The target, a putative ATP/GTP binding protein from Streptomyces viridochromogenes (possibly one domain of it): MCCAGSPPTRWHAAPDTHGGPVTRVGSGTVNDPSAKTSHEVDVAAHGEDGDGREALLGIGEAKWNDVMGAGHLERLRRIRTLLTTRGTATEATRPHCFSGAGFTDELHHLARNDPAIQLIDLTRLCHGE

The starting design, a 63-residue minibinder: DVESLFEFGAELYIATQYPTGPEREVLRKYVKKIAEYLMSGEFDEKIIEKIYDEFYEEIKKVQ

Co-folded model of the target and the binder:
Amino acid sequence: MCCAGSPPTRWHAAPDTHGGPVTRVGSGTVNDPSAKTSHEVDVAAHGEDGDGREALLGIGEAKWNDVMGAGHLERLRRIRTLLTTRGTATEATRPHCFSGAGFTDELHHLARNDPAIQLIDLTRLCHGE
Amino acid sequence: DVESLFEFGAELYIATQYPTGPEREVLRKYVKKIAEYLMSGEFDEKIIEKIYDEFYEEIKKVQ
């Protein structure tokens, strides 16, 4: 039964409330009651703003085998907007696209024009720049 | 699996972008280890499991 030996818990597990943002770093779900659905968030990082209010500092999607494009970025932006309307401080939120397969020319263009957009390939993941 | 390991590396990477005290050195170490492993192109679920186990043992020491 050694196949059950993988650690069962994430480093920073998501909150037990299904409509809330994650508490530090981890994955989670953002409910969208107006659309009667929920959105999976691969990676979210939280900190505090100047008022002691919890702030979303980073949000990300990770795709090992997919070339990421503008659609993936748009999804992250929609999730951020949902969190803004629910009271999360998102003024400093940096969207992150992690890909093992690369990024479209359109996404590279968007990132050149918006320094908040972070495109992370394996080389950048490794070096941490 | 490899896809889950990549997602985990992304979680650690984002955490290294923000001050987290003494954890940051452990996070940076394991982000690098995961990225190097993924670049190798040869994957073994036992090695992936060992990476998770080592990380959780090391991170406990600094929390």

The binder's first helix lay across target strands bearing Val25, Val43, Leu57 and Phe98. Its second helix met target Leu122, Leu125 and Cys126, and target Trp64 flanked the site from a loop. All structures and outcomes here were model predictions, not experimental results. Mutations always refer to the binder, and the parent is the best design so far.

## Step 1

The first variant was p.Glu3Gln + p.Glu11Lys + p.Tyr18Leu + p.Pro19Phe. Glu3 had touched target Trp64, Glu11 had formed a salt bridge with target Arg10, Tyr18 had packed and hydrogen-bonded around target Leu57, and Pro19 had lacked steady contact.

Predicted binding was improved, and this became the parent. Gln3 hydrogen-bonded to the backbone of target Ala62 and Trp64, and Lys11 to target Ser27. Leu18 stayed against target Leu57, while Phe19 reached target Trp11 and Thr23. The added hydrogen bonds and aromatic surface plausibly helped, though no mutation was tested alone.

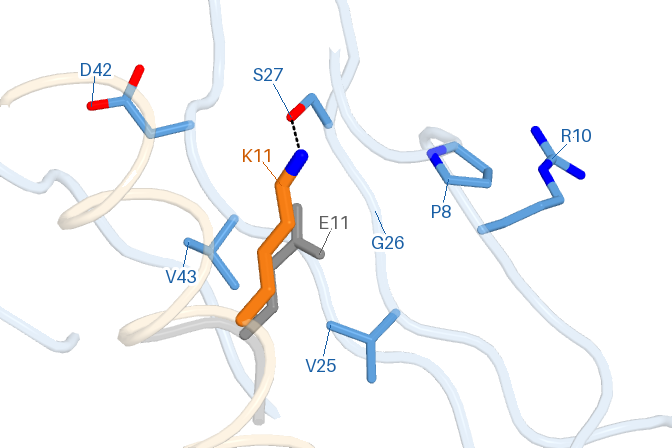
Close-up of p.Glu11Lys near target Arg10, Val25 and Ser27, with the old side chain gray, the new one orange and target residues blue. Dashes in these pictures mark polar contacts in a single prediction; the description keeps to bonds found in a majority of the models.

## Step 2

In p.Phe6Asp + p.Lys11Leu + p.Phe43Met, Phe6 had nestled among target Trp64, Phe98, Leu122 and Leu125. Lys11 had bonded to target Ser27, and Phe43 had touched target Trp64.

The calculation strongly disfavored it. The binder shifted, Asp6 kept only target Trp64, Leu11 lost the hydrogen bond, and Met43 had no steady partner. A carboxylate is costly to bury and probably suited this hydrophobic pocket poorly.

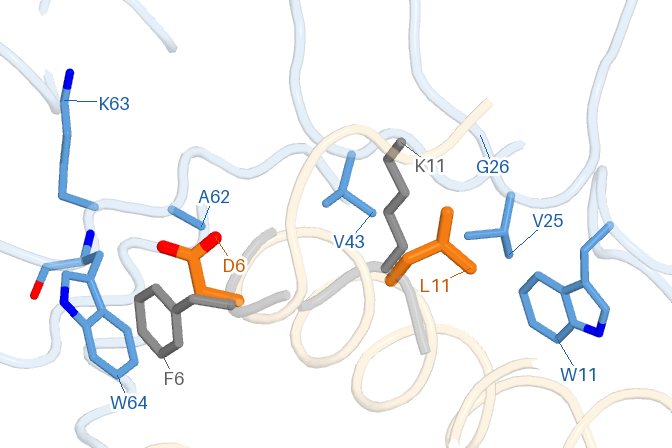
The mutations p.Phe6Asp + p.Lys11Leu near target Val25, Val43 and Trp64.

## Step 3

Next came p.Leu18Pro + p.Phe43Trp + p.Glu49Asp. Leu18 had rested on target Thr23, Ala45 and Leu57, Phe43 on target Trp64, and Glu49 on nothing consistently.

Predicted binding was reduced. Trp43 kept its partner, but Pro18 only grazed the target and Phe19 lost target Thr23. Proline lacks a backbone amide hydrogen and may have distorted the helix end.

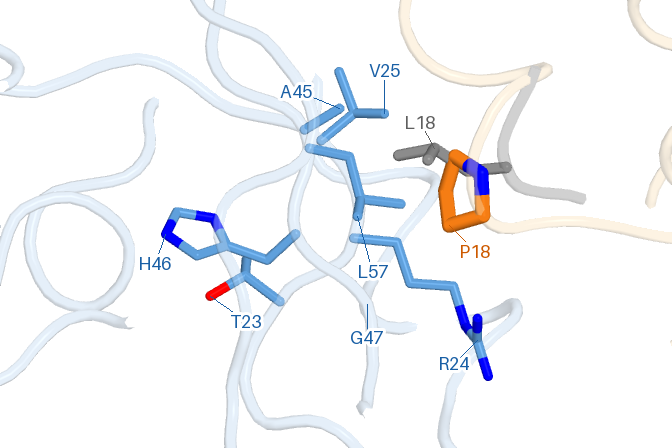
The mutation p.Leu18Pro near target Thr23, Ala45 and Leu57.

## Step 4

The variant p.Phe6Glu + p.Leu38Tyr + p.Tyr56Trp replaced the pocket-filling Phe6, Leu38 against target Trp64 and Leu122, and the unengaged Tyr56.

The predicted effect was strongly negative. Tyr38 added a hydrogen bond to target Asn65 and Trp56 reached target Trp11, but the pose moved and Glu6 retained only target Trp64. As with aspartate, an acid apparently could not replace the ring.

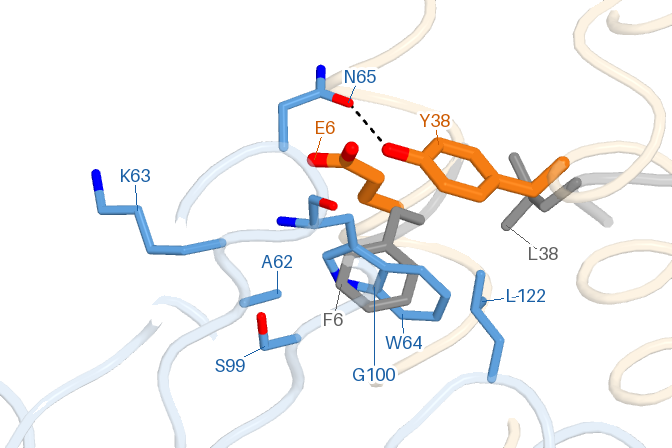
The mutations p.Phe6Glu + p.Leu38Tyr near target Trp64, Asn65 and Leu122.

## Step 5

Before p.Glu7Lys + p.Ile14Val + p.Ala15Trp, Glu7 had sat near the like-charged target Asp42. Ile14 had packed against target Val43, His96 and Phe98, and Ala15 against target Trp11.

The calculation favored this variant, making it the new parent. Lys7 formed a salt bridge with target Asp42, Val14 kept the isoleucine's partners, and Trp15 lay on target Val25. Phe19 also gained target Leu57. Turning repulsion into attraction was a likely benefit, though inseparable from the packing changes.

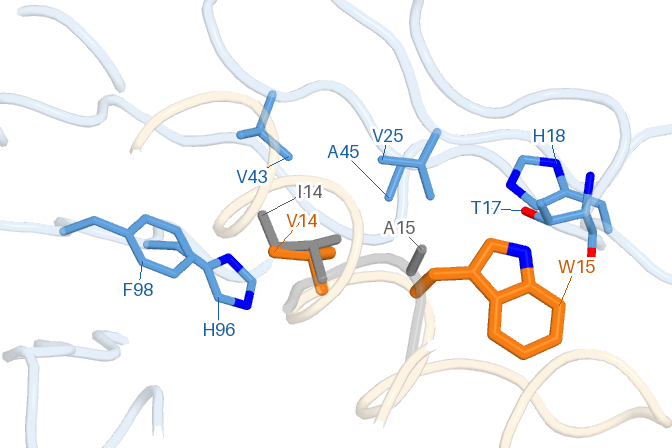
The mutations p.Ile14Val + p.Ala15Trp near target Val25, Val43, His96 and Phe98.

## Step 6

In p.Tyr13Ser + p.Glu23Asp + p.Leu27Ile, only Tyr13 had held steady contacts, packing on target Phe98, Ile120, Leu125 and Gly128 and hydrogen-bonding to target Arg124.

Predicted binding was sharply reduced. Ser13 barely reached the target, the other two positions stayed unengaged, and the binder moved. Serine kept a hydroxyl but probably lacked the bulk and reach this patch needed.

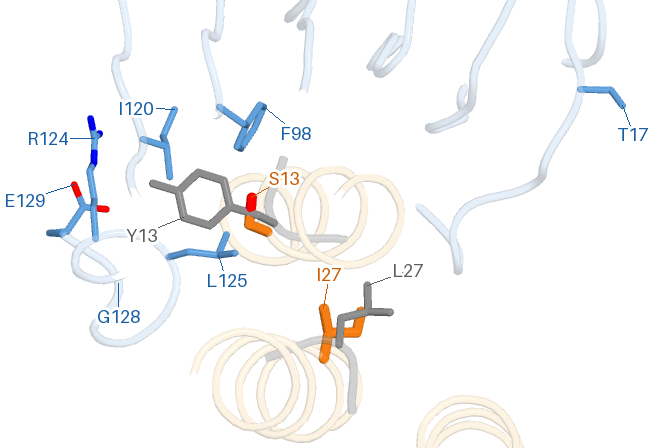
The mutations p.Tyr13Ser + p.Leu27Ile with target Phe98, Ile120, Arg124 and Leu125.

## Step 7

The next set was p.Gly9Arg + p.Phe19Leu + p.Glu49Phe. Gly9 had grazed target Leu125, Phe19 had covered target Thr23, Ala45, His46, Gly47 and Leu57, and Glu49 had been free.

It was heavily disfavored by the calculation. Arg9 packed and hydrogen-bonded at target Leu125, but Leu19 lost steady contact in a shifted pose, and Phe49 only brushed the target. Leucine may have been too small for the surface the ring had covered.

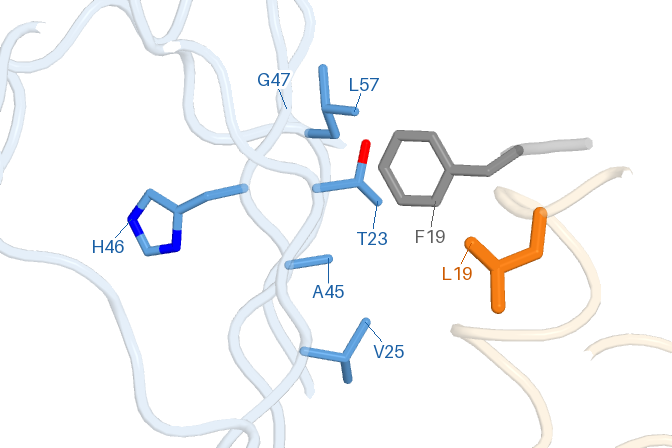
The mutation p.Phe19Leu near target Thr23, Ala45 and Leu57.

## Step 8

In p.Gln3Met + p.Phe8Met + p.Ala35Ile + p.Gln63Met, Gln3 had hydrogen-bonded to the target backbone and Ala35 had touched target Leu125 and Cys126. Phe8 and Gln63 had made little or no contact.

The predicted effect was large and negative. Met3 touched target Lys63 but lacked the hydrogen bonds. Ile35 kept its partners, yet the binder shifted and Phe6 lost target Leu122, perhaps because the bulkier residue crowded the helices.

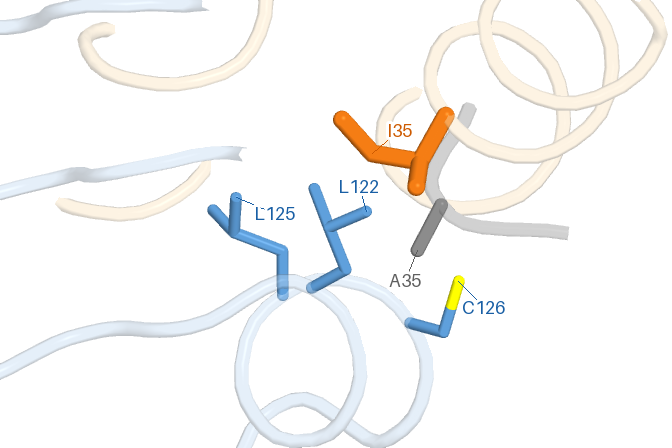
The mutation p.Ala35Ile near target Leu122, Leu125 and Cys126.

## Step 9

The variant p.Asp1Leu + p.Ala10Glu + p.Phe19Leu altered the free Asp1, Ala10 against target Phe98, and Phe19 on its patch around target Ala45.

Predicted binding was greatly reduced. The model could not place the binder reliably, so no new contacts could be read. Pressing a charge against target Phe98 and losing the ring at binder position 19 were both plausible causes.

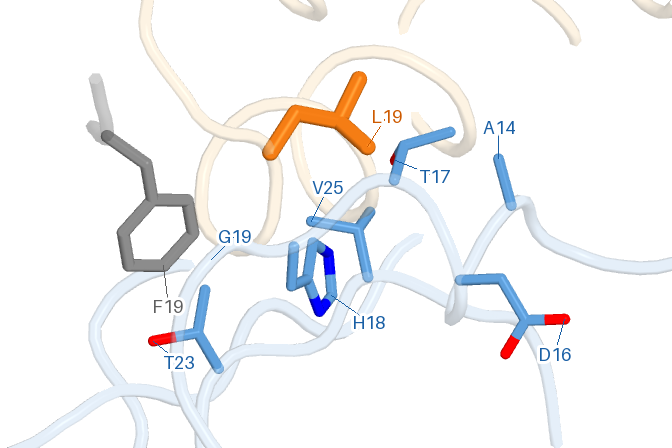
The mutation p.Phe19Leu near target Thr23 and Val25, with the variant laid onto the parent's pose.

## Step 10

Before p.Phe8Leu + p.Leu18Phe + p.Ala35Val + p.Leu38Phe, Phe8 had been unengaged and Leu18 had touched target Leu57. Ala35 had met target Leu125 and Cys126, and Leu38 target Trp64 and Leu122.

The calculation strongly disfavored the combination. Leu8 reached target Trp11 and Phe18 added target Val22, but binder Phe6, Phe38 and Met39 all lacked contact with target Leu122. Extra bulk on the second helix may have pried the binder away there.

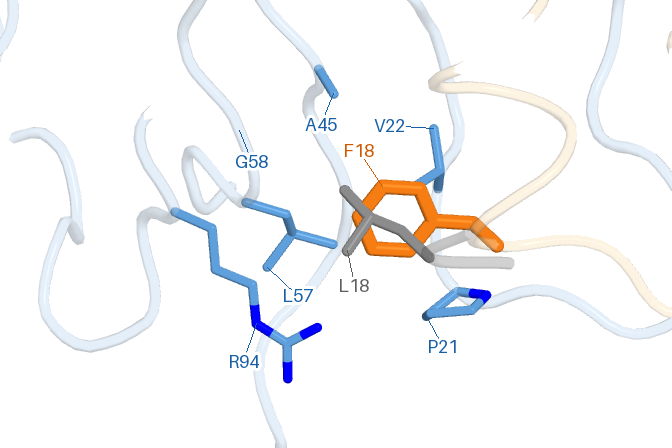
The mutation p.Leu18Phe near target Val22, Ala45 and Leu57.

## Step 11

In p.Leu18Gly + p.Glu23Trp + p.Leu27Tyr, Leu18 had packed on target Leu57, while Glu23 and Leu27 had lacked steady partners.

The predicted effect was negative. In a shifted pose, Trp23 met target Pro8 and Trp11, while Gly18 and Tyr27 only skimmed the surface. Glycine offers no side chain and destabilizes helices, which might explain why neighboring Phe19 also lost target Leu57.

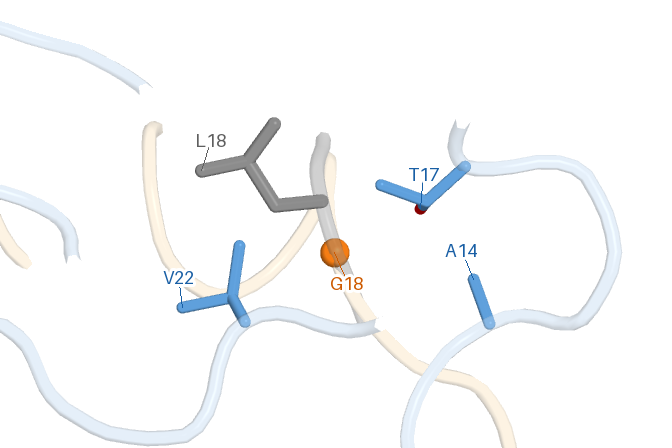
The mutation p.Leu18Gly near target Ala14, Thr17 and Val22, with the parent laid onto the new pose.

## Step 12

Then came p.Lys7Met + p.Lys11Leu + p.Ala35Asp + p.Gln63Tyr. The lysines had bonded to target Asp42 and Ser27, respectively. Ala35 had faced target Leu125 and Cys126, and Gln63 had grazed target Asp16 and Thr17.

Predicted binding was much reduced. Met7 and Leu11 preserved packing but lost the salt bridge and hydrogen bond, while Asp35 put a charge against target Leu122 and Leu125. Either mismatch could have been costly.

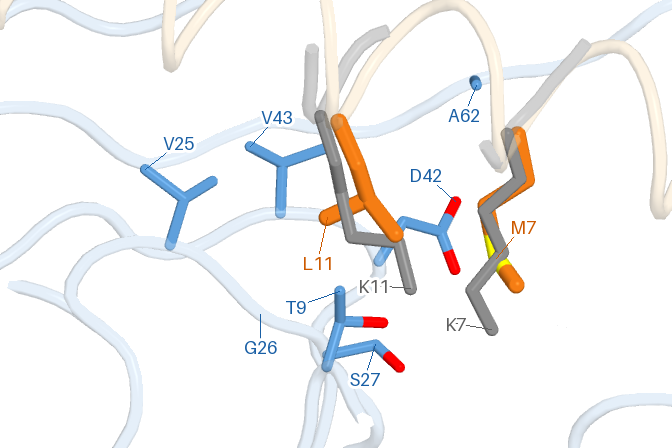
The mutations p.Lys7Met + p.Lys11Leu near target Val25, Ser27 and Asp42.

## Step 13

In p.Lys7Arg + p.Tyr13Glu + p.Trp15Tyr + p.Glu36Trp, Lys7 had paired with target Asp42 and Tyr13 had spanned target Phe98 and Arg124. Trp15 had covered target Val25, and Glu36 had brushed target Cys126.

This was strongly disfavored by the calculation. Arg7 kept the salt bridge but approached the positive target Lys63. Tyr15 held target Val25 and Trp36 packed on target Cys126, but the pose shifted and Glu13 retained only target Leu125. Losing the ring at position 13 again seemed a likely cost.

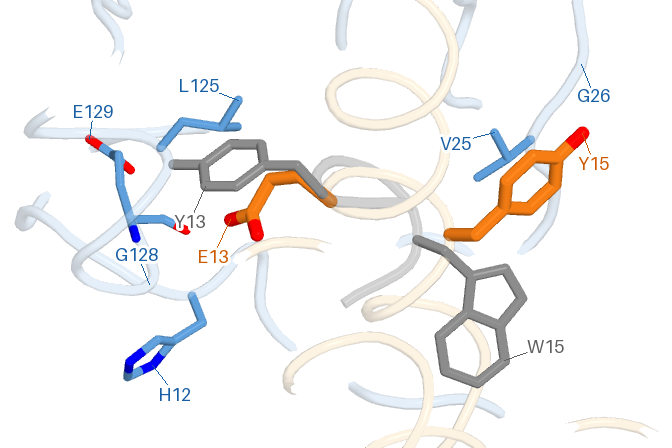
The mutations p.Tyr13Glu + p.Trp15Tyr near target Val25 and Leu125, with the parent laid onto the new pose.

## Step 14

Before p.Lys32Phe + p.Leu38Lys + p.Tyr56His + p.Ile59Asp, Lys32 had touched target Cys126 and Leu38 target Trp64 and Leu122. Tyr56 and Ile59 had made little or no contact.

The predicted effect was strongly negative. Phe32 gained packing near target Trp11 and Lys38 hydrogen-bonded to target Trp64, Asn65 and Gly100, but the binder moved, pulling Val14 off target His96 and Phe98. The new contacts apparently did not repay the lost central packing.

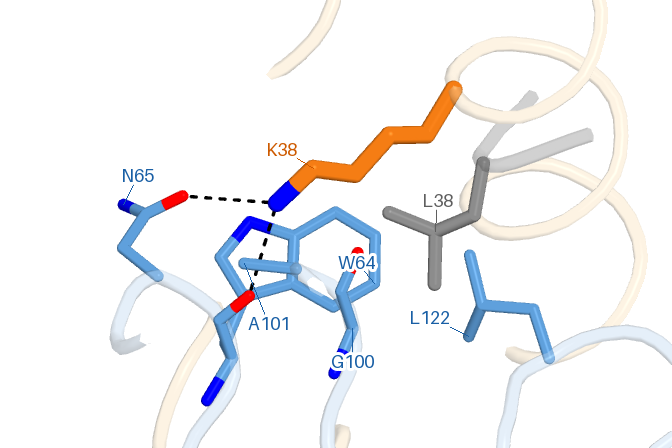
The mutation p.Leu38Lys near target Trp64, Asn65 and Gly100, with the parent laid onto the new pose.

## Step 15

The variant p.Tyr13Thr + p.Trp15Leu + p.Phe19Gln + p.Leu38Phe replaced the rings lying on target Phe98, Val25 and Ala45, respectively, and the leucine against target Trp64 and Leu122.

Predicted binding was markedly reduced. Leu15 and Phe38 kept their partners in a shifted pose, but Thr13 lost target Ile120 and Arg124, and Gln19 merely grazed target Thr23. The smaller side chains probably left too much surface uncovered.

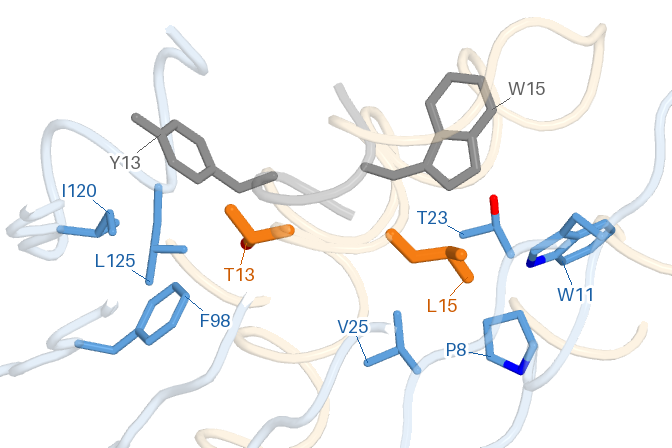
The mutations p.Tyr13Thr + p.Trp15Leu near target Val25, Phe98 and Leu125.

## Step 16

In p.Trp15Asn + p.Ala35Phe + p.Glu36Gln + p.Phe43Asn, Trp15 had rested on target Val25, Ala35 on target Leu125 and Cys126, and Phe43 on target Trp64. Glu36 had skimmed target Cys126.

The calculation heavily disfavored it. Asn15 still touched target Val25, but Gln36 and Asn43 were unengaged, and Phe35 traded target Leu125 for Leu122 as the binder shifted. A ring may not have fitted the alanine's space.

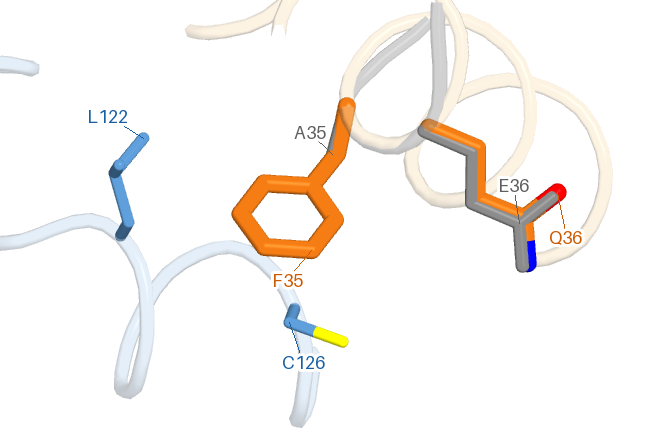
The mutations p.Ala35Phe + p.Glu36Gln near target Leu122 and Cys126, with the parent laid onto the new pose.

## Step 17

Next was p.Lys7Arg + p.Phe8His + p.Glu23Asp + p.Val31Leu. Lys7 had paired with target Asp42 and Val31 had touched target Leu125, while Phe8 and Glu23 had no steady partners.

Predicted binding was greatly reduced. Yet Arg7 and Leu31 kept the same contacts, His8 only brushed target Trp11, and Asp23 stayed free. The contacts did not explain this result.

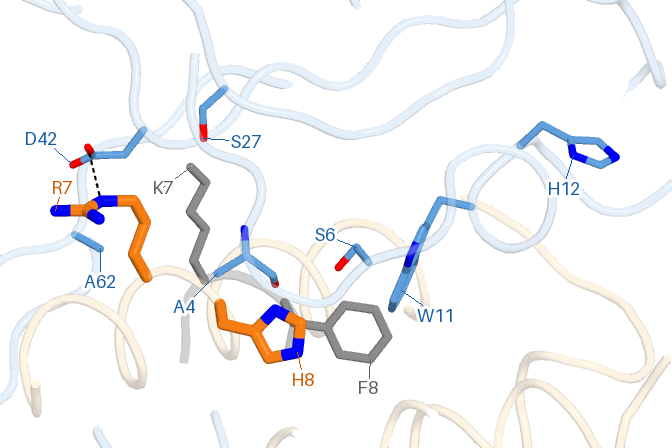
The mutations p.Lys7Arg + p.Phe8His near target Trp11 and Asp42.

## Step 18

In p.Glu23Lys + p.Ala35Val + p.Glu36Asn, Glu23 had been free, Ala35 had packed on target Leu125 and Cys126, and Glu36 had grazed target Cys126.

The predicted effect was negative. Val35 added target Leu122, but the pose shifted, breaking the hydrogen bond from Tyr13 to target Arg124 and parting Leu18 from target Leu57. Even modest extra bulk at position 35 may have displaced the binder.

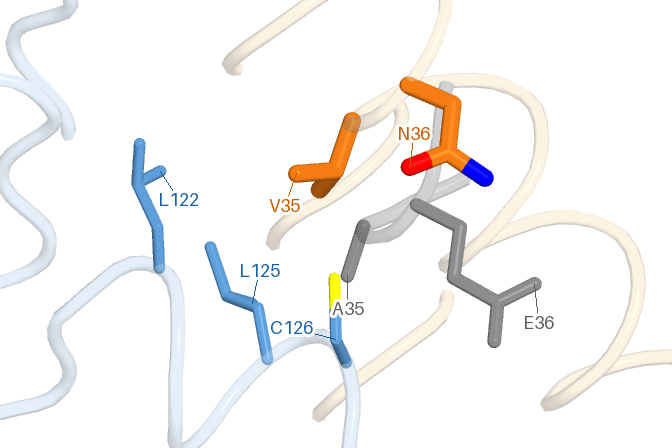
The mutations p.Ala35Val + p.Glu36Asn near target Leu122, Leu125 and Cys126.

## The resulting design

The best design came from step 5. It carried the mutations of steps 1 and 5, was favored over the start, and had a confidently predicted interface.

Its sequence: DVQSLFKFGAKLYVWTQLFTGPEREVLRKYVKKIAEYLMSGEFDEKIIEKIYDEFYEEIKKVQ

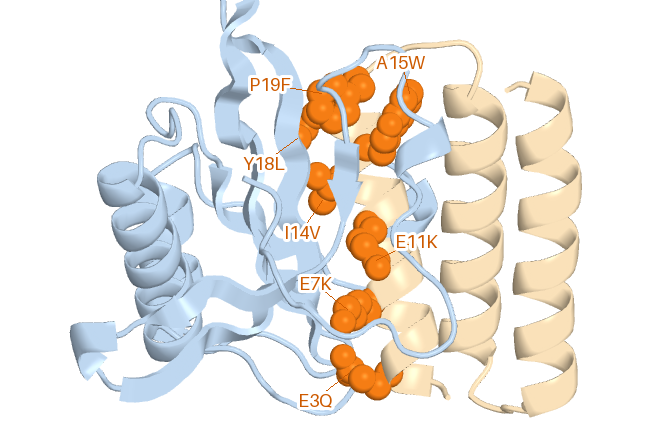
The whole final complex, with the target pale blue, the binder pale orange and side chains differing from the start as orange spheres.

Because mutations came in groups, each positional preference remained an inference. The predictions favored aromatic binder residues on hydrophobic patches: Phe6 between target Trp64 and Phe98, Tyr13 by target Ile120 and Arg124, Trp15 on target Val25, and Phe19 by target Ala45. Aliphatic Val14, Leu18 and Leu38 filled in around them, with small Ala10 and Ala35 against target Phe98 and Leu125, respectively. Among polar contacts, the predictions favored Lys7 opposite target Asp42, Lys11 reaching target Ser27, and Gln3 bonding to the backbone at target Ala62 and Trp64.

They disfavored designs with acids at binder positions 6, 10, 13 or 35, smaller side chains at 13 or 19, proline or glycine at 18, anything larger than alanine at 35, or new contacts gained by displacing the central packing.